Interviewer: What surface of the target does the binder cover?

Designer: A largely hydrophobic stretch of beta strands, with neighbouring loops and helices, on an amino acid adenylation domain-containing protein from Paenibacillus. The binder is a nanobody. All structures and effects on binding discussed here are inferred by computation, not observed.

Interviewer: The target sequence is: DGSIEYLGRIDHQVKIRGYRIELGEVEAQLLTVDGIQKAVVTAWENEDGHKDLCAYIVASESMSLPELRNALQPKLPDYMIPTYVVQLDRFP

The starting nanobody is: QVQLVESGGGLVQPGGSLRLSCAASGFTLSEYFASWVRQAPGEGFEWVSSINSSGSTDDGDSAKGRFTTSRDDAKNTLYLQMSNLQPEDTGVYYCATVDLSSRSSGEASWGQGTQVTVSS

The predicted pose of the binder on its target:
């Protein structure tokens, strides 16, 4: 009936080391991690000219990059796991 | 003290243009990665664009072809030139930085935001 709909798909794709990555998928998986309340992922061209992913998160407790990688490892391929994390105390 | 102050937002009609500014103080902006991020009413944050320390930019899908990010090192200020604005671009626009040394836990600065409203 007309229930075929846009579910708020996110087409924020970047290319990192030859892989195309949907940032919205990374954000969605971040939100499945216990304690993470909000997430936005950006791409950054680092000094050697390659792109890396940075995750800005709001979480109920401190979250280190190793903890984040461990939580995401069963859910995402390694190249989709953020290489930087910035934890905010709260939303602006 | 480190501070980011966004300005330049306002009310504009569809198809219009705005130039946002993000003035940095207390640090040298060109030594950091900087991004524009926006939040539409009732929505989460959306990455708009980034600029690295060498001045190279990366744009999110929403910015490609319409928005240009630049930095004026003499004024220590980040800019977002927006054109062909549409109602979907309505939201609060923030600049955010990350220290190059803070990969796993570091200081980040996030401004208070500037409101952009696109409405006829």
């Amino acid at each position: 009936d007309g229930s075929i709909e846009y579910l708020g798909r996110i087409d924020h794709q970047v290319k990192i080391r030859g892989y195309r990555i949907e940032l919205g998928e990374v954000e969605a998986q971040l939100l499945t991690v216990d304690g993470i309340q909000k997430a936005v992922v950006t791409a950054w061209e680092n000094e050697d000219g390659h792109k890396d992913l940075c995750a800005y998160i709001v979480a109920s407790e401190s979250m280190s990059l190793p903890e984040l990688r461990n939580a995401l490892q069963p859910k995402l391929p390694d190249y989709m796991i953020p290489t930087y994390v910035v934890q905010l105390d709260r939303f602006p | 003290q480190v501070q980011l102050v966004e300005s330049g937002g306002g009310l504009v009609q569809p198809g219009g243009s705005l130039r946002l500014s993000c003035a940095a103080s207390g640090f040298t902006l060109s030594e950091y990665f900087a991004s524009w991020v926006r939040q539409a009413p009732g929505e989460g944050f959306e990455w708009v664009s980034s600029i690295n320390s060498s001045g190279s930019t990366d744009d999110g899908d929403s910015a490609k072809g319409r928005f240009t990010t630049s930095r004026d090192d003499a004024k220590n200020t980040l800019y977002l030139q927006m054109s062909n604005l549409q109602p979907e671009d309505t939201g609060v626009y923030y600049c955010a930085t990350v220290d190059l040394s803070s990969r796993s836990s570091g200081e980040a600065s996030w401004g208070q935001g500037t409101q952009v409203t696109v409405s006829s």

Numbering runs sequentially along each chain, without an antibody scheme. Each round mutates the incumbent, the highest-ranked design at that point. What does N52T do?

Designer: It ranks lower. The binder's N52, in CDR2, hydrogen-bonds to the backbone of target E45, and with threonine the complex cannot be modelled reliably. Threonine branches closer to the backbone and may fit this spot poorly.

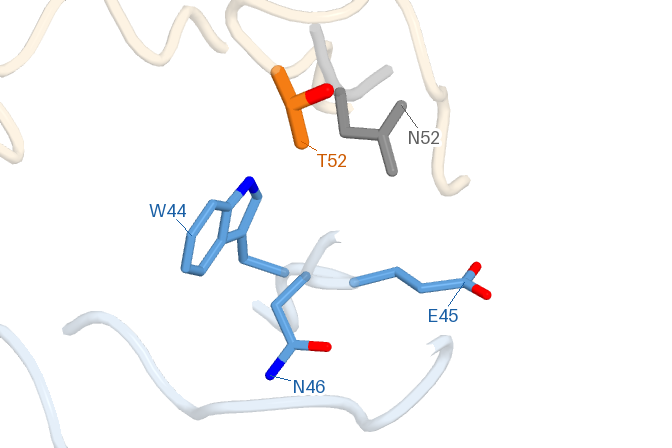
N52T beside target W44, E45 and N46, with the old side chain gray, the new one orange and target residues blue. The close-ups each come from a single predicted structure, whose polar contacts are dashed; the text goes by what most predictions agree on, which may be fewer bonds.

Interviewer: And N52H+R103L?

Designer: That also ranks below the incumbent, and the binding arrangement is uncertain. It replaces both the asparagine bonded to target E45 and a CDR3 arginine lying against target Y84, so either mutation could be responsible.

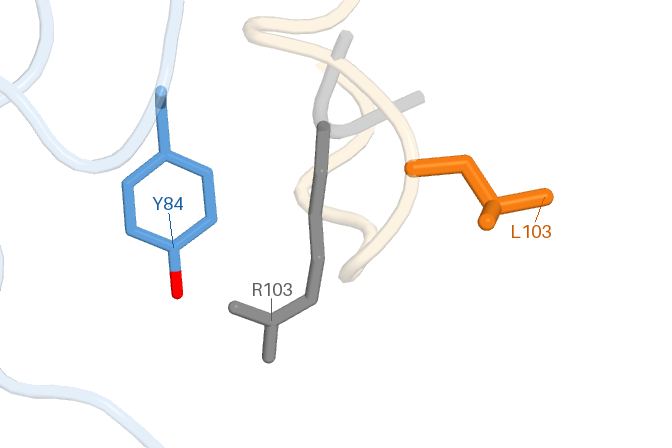
R103L near target Y84, with the variant overlaid on the earlier design's pose.

Interviewer: How does S35N fare?

Designer: The ranking is essentially unchanged. This CDR1 serine rests against target W44, whereas asparagine contacts target T42 and hydrogen-bonds to target Y56. The binder's F33 also loses touch with target N46, so the trade may simply be even.

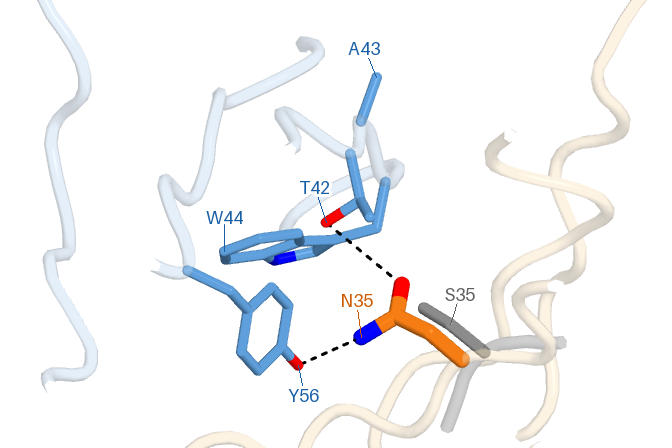
S35N among target T42, A43, W44 and Y56.

Interviewer: What about F33W+S104F?

Designer: It comes out about level. In CDR1, F33 touches target W44 and N46, while the larger tryptophan spans target T42, W44 and C54. In CDR3, S104 has no lasting partner, and phenylalanine reaches target S64, L65 and V85. The contacts don't explain why covering more surface brings no gain.

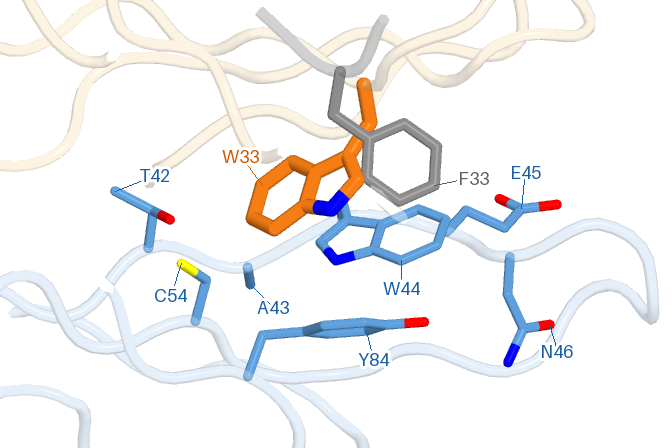
F33W with target residues including T42, W44, N46 and C54.

Interviewer: What happens with S102P+R103D?

Designer: The design ranks lower, with no dependable placement on the target. The binder's S102 makes no regular contact, but proline restricts the CDR3 backbone, and aspartate reverses the charge beside target Y84. Either could unsettle the loop.

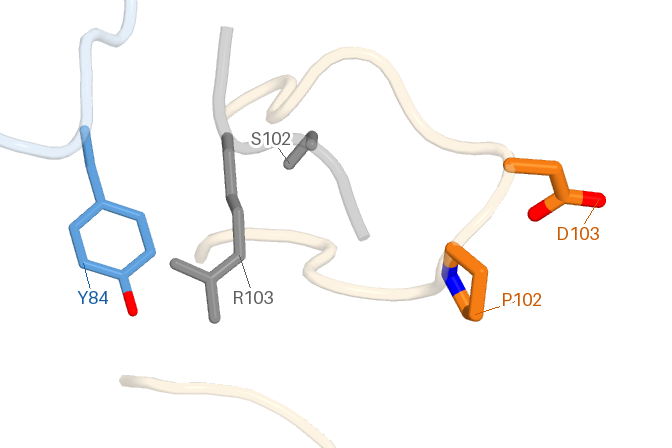
S102P+R103D near target Y84, with the variant overlaid on the earlier design's pose.

Interviewer: And F33W on its own?

Designer: It holds about the same rank. Tryptophan keeps the contact with target W44 and drops the one with N46, while the binder's A108 settles against target V86. A bigger ring appears to be tolerated without helping.

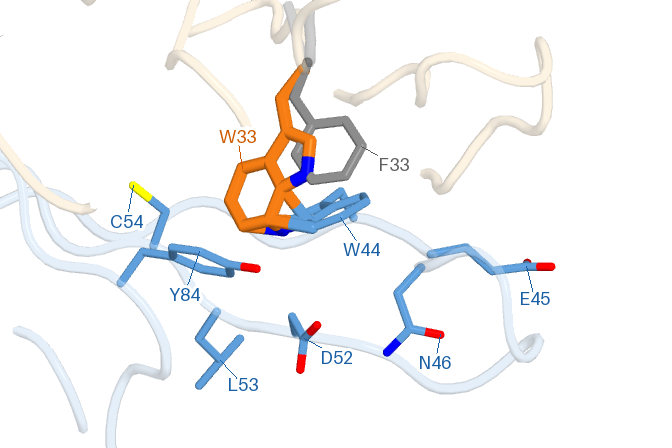
F33W with target residues including W44, N46, C54 and Y84.

Interviewer: Where does D58N+R103G land?

Designer: Roughly even with the incumbent. In CDR2, D58 forms a salt bridge with target K51 and hydrogen-bonds to the backbone of target E45, though close to that residue's negative charge. Asparagine gives up all of these and hydrogen-bonds to K51 instead. Glycine only grazes target Y84. Neither original charge looks indispensable, although the mutations could offset each other.

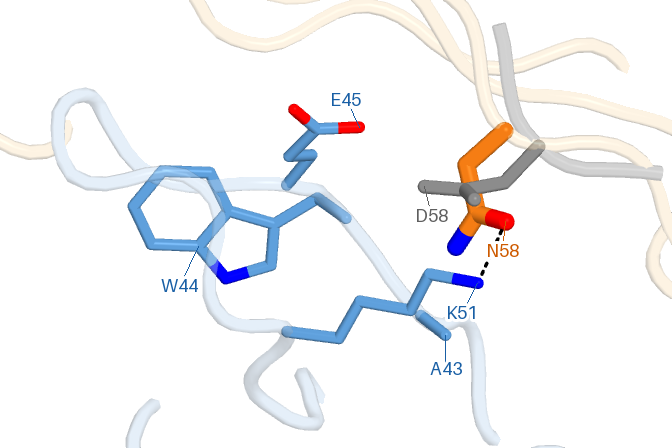
D58N near target A43, W44, E45 and K51.

Interviewer: What does A34G do?

Designer: The rank hardly moves. This CDR1 alanine only brushes target W44, and glycine has no consistent contact. The binder's F33 also loses target N46. The methyl group seems to contribute little.

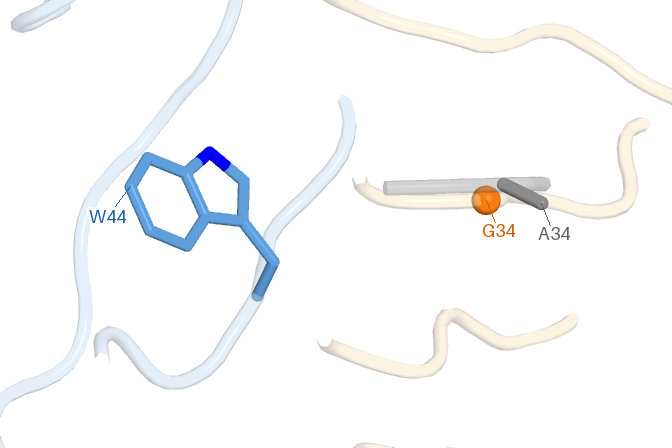
A34G beside target W44.

Interviewer: And A108G?

Designer: It ranks higher and becomes the incumbent. Alanine and glycine both just skim target V86, so the visible changes lie elsewhere. The binder's G106 gains a backbone-to-backbone hydrogen bond with target V85, and its S53 bonds to target E47, while its framework E46 leaves target H12. Glycine's small size and flexibility may let CDR3 settle along the target strand.

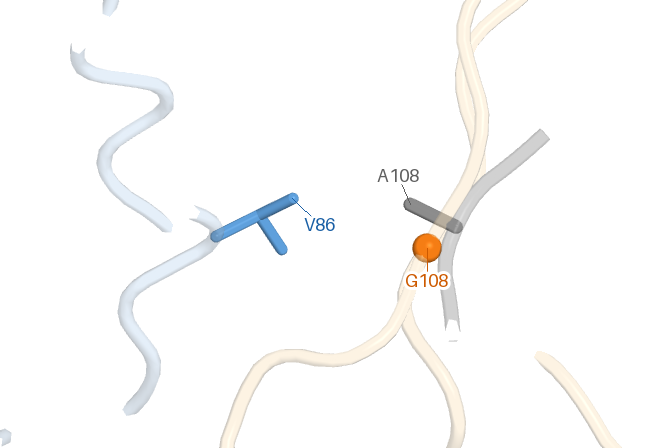
A108G beside target V86.

Interviewer: How about V98K?

Designer: It ties, more or less, so valine stays. The binder's V98, in CDR3, nestles among target W44, C54, Y84 and V86. Lysine keeps these contacts except W44, probably through the hydrocarbon part of its side chain. The binder's L100 picks up W44, but its G106 loses the bond to target V85.

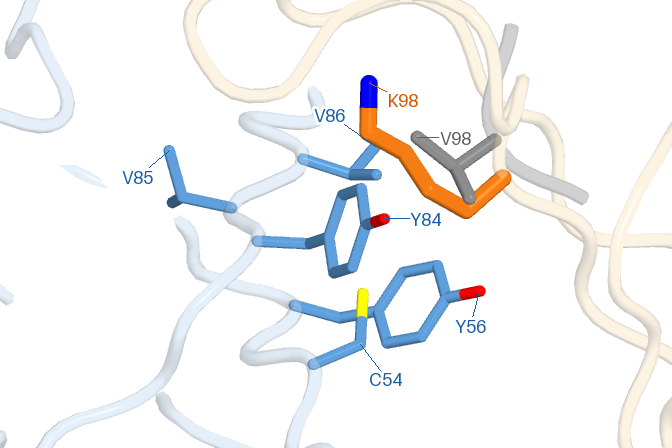
V98K near target residues including C54, Y84 and V86.

Interviewer: What comes of S50L?

Designer: It ranks far lower. The binder's S50, in CDR2, hydrogen-bonds to the backbone of target A43 and touches W44. With leucine, no trustworthy complex emerges. Leucine cannot make that bond, which may leave a polar backbone group covered but unpartnered.

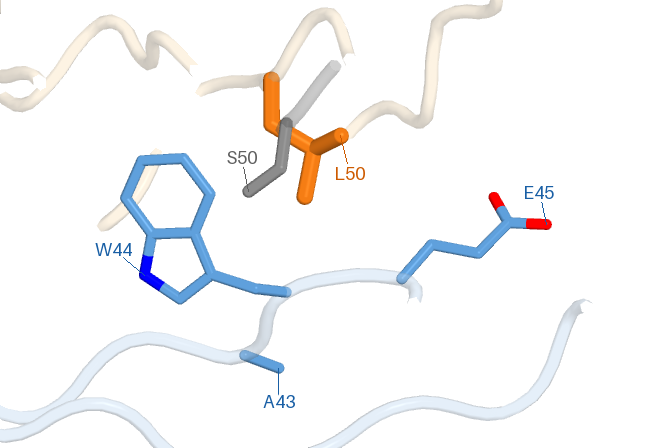
S50L beside target A43, W44 and E45.

Interviewer: And L100V+S104D?

Designer: This pair ranks higher, and both CDR3 mutations are carried forward. L100 has only a glancing contact with target Y84, whereas the shorter valine sits against both W44 and Y84. At binder position 104, aspartate faintly touches target L65, where serine had no regular partner. A snugger fit against the aromatic rings is a plausible reason, but neither mutation is tested alone.

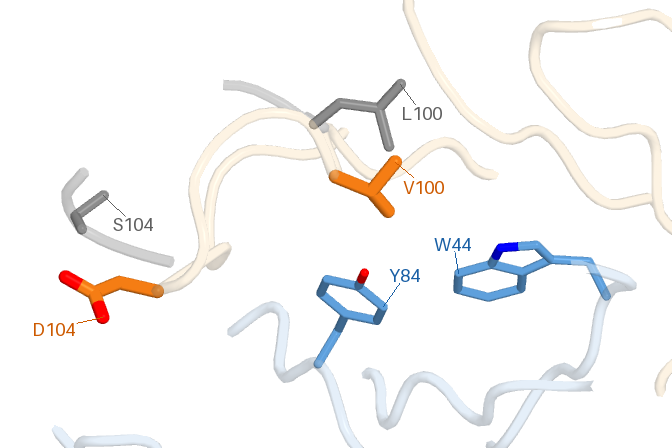
L100V+S104D, shown with target W44 and Y84.

Interviewer: What does S54Y change?

Designer: In rank, next to nothing. This CDR2 serine scarcely reaches target E47, while tyrosine lies against it and forms a hydrogen bond. The binder's F33 also gains target Y84. A bond at the interface's edge may be worth little when water can serve instead.

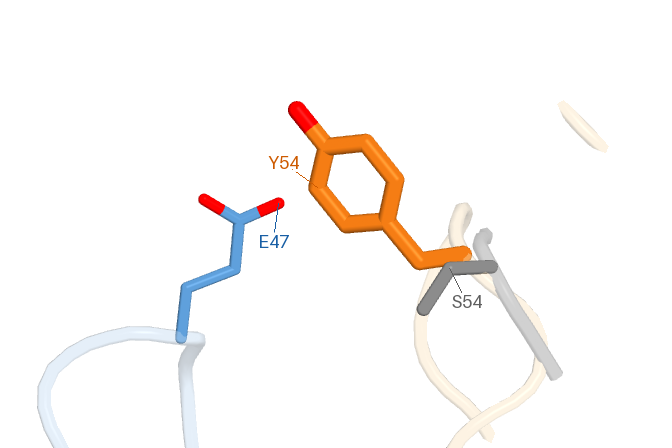
S54Y beside target E47.

Interviewer: How does S35Y+V98S do?

Designer: It falls far below the incumbent, and its position on the target is unresolved. Tyrosine adds considerable bulk where the binder's S35 now meets target T42. Serine removes valine's hydrophobic surface from among target W44, C54, Y84 and V86. Crowding, lost packing or both could be the cause.

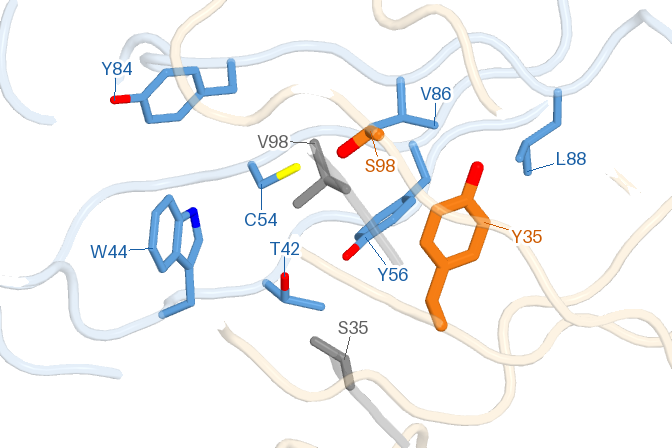
S35Y+V98S with target residues including T42, W44, C54, Y84 and V86.

Interviewer: And V98D+G108R?

Designer: The ranking drops sharply, again without a reliable model of the complex. Aspartate brings a charge into valine's hydrophobic patch, lacking the long hydrocarbon stem of the tolerated lysine. Arginine puts a long side chain where glycine skims target V86. Their effects cannot be separated.

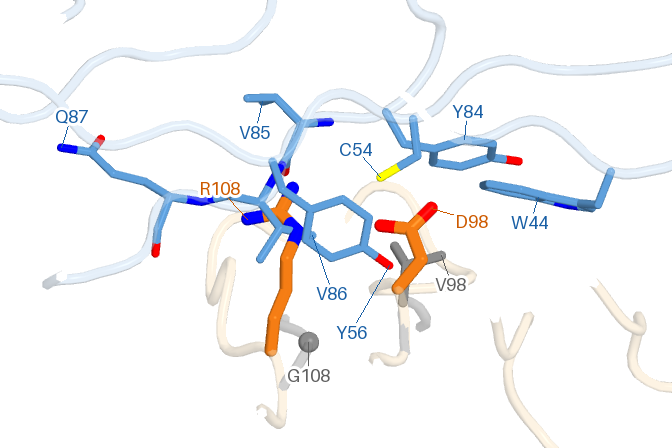
V98D+G108R overlaid on the earlier design's pose, with target residues including W44, C54, Y84 and V86.

Interviewer: What about G108F?

Designer: Much lower in rank, with no clear way of docking. Here the glycine near target V86 is the only thing changed. Since glycine also outranks alanine, I infer that this position has little room, or needs a backbone shape that glycine adopts most easily.

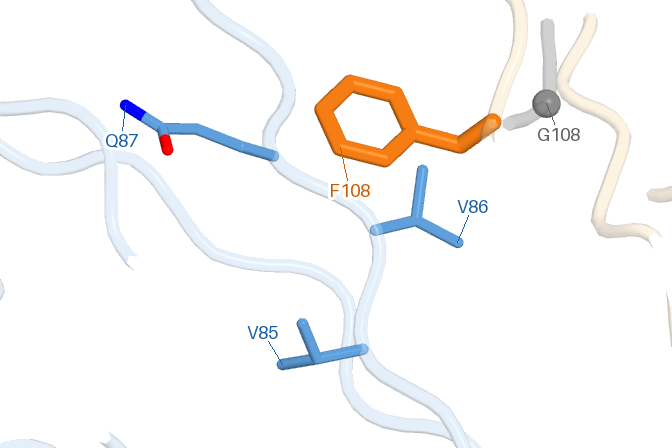
G108F beside target V85, V86 and Q87.

Interviewer: How does F33Y+S50Y turn out?

Designer: It ranks lower. Like phenylalanine, the binder's Y33 touches target W44, and it adds N46. Its Y50 lies against target W44 and E45 and bonds to the backbone of E45, in place of serine's bond to A43. The binder's D58 loses contact with W44. Leucine also gives up the A43 bond, so that loss may matter, though F33Y could contribute.

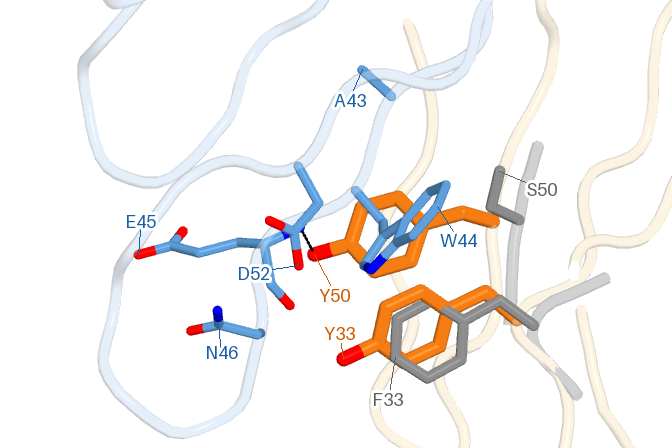
F33Y+S50Y with target residues including A43, W44, E45 and N46.

Interviewer: And F33M?

Designer: Methionine ranks higher and joins the incumbent. It lies against target W44 just as phenylalanine does, while the binder's S50 loses its contact with W44 and its N52 loses the bond to target E45. The contacts don't explain the gain, though a flexible side chain may follow the tryptophan's surface more easily.

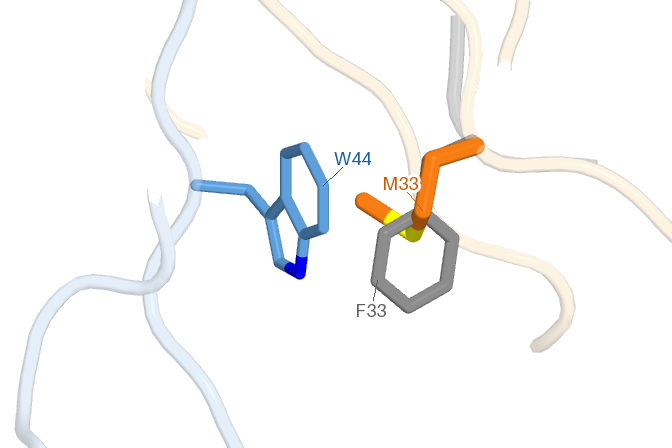
F33M beside target W44.

Interviewer: Which design ranks highest overall?

Designer: The one carrying F33M+L100V+S104D+A108G. It ranks far above the start, and its interface is predicted with confidence.

Its sequence is: QVQLVESGGGLVQPGGSLRLSCAASGFTLSEYMASWVRQAPGEGFEWVSSINSSGSTDDGDSAKGRFTTSRDDAKNTLYLQMSNLQPEDTGVYYCATVDVSSRDSGEGSWGQGTQVTVSS

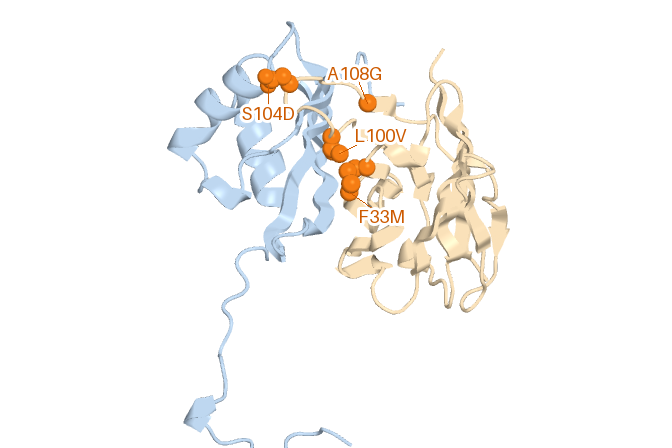
The whole final complex, with the target pale blue, the binder pale orange and side chains that differ from the start as orange spheres.

Interviewer: So what does this target want from a binder?

Designer: The predictions favor close hydrophobic coverage of its strands, particularly around target W44. The binder's M33, V98 and V100 all meet that ring, with V98 also covering target C54, Y84 and V86. Methionine outranks phenylalanine at position 33, and position 98 seems to need hydrocarbon surface, which valine and even lysine supply.

The framework carries much of the rest, though no round varies it. The binder's F45 covers target V40 and F91, its W47 covers target L23, T42 and A43, and its Y94 and W110 meet target P92, with W110 also reaching target Y56 and L88.

The predictions also favor serine at binder position 50, bonded to the backbone of target A43, and glycine at 108. Asparagine remains the safer choice at 52, although its bond is absent from the final model. The binder's D58 pairs with target K51, but that salt bridge may be replaceable.

They argue against bulk at binder position 108 and leucine at 50. Less certainly, because these come in pairs, they disfavor tyrosine at 35 or 50 and serine or aspartate at 98. Extra contacts at the edge bring no clear reward, so the predicted gains appear to depend more on fit than on adding larger side chains.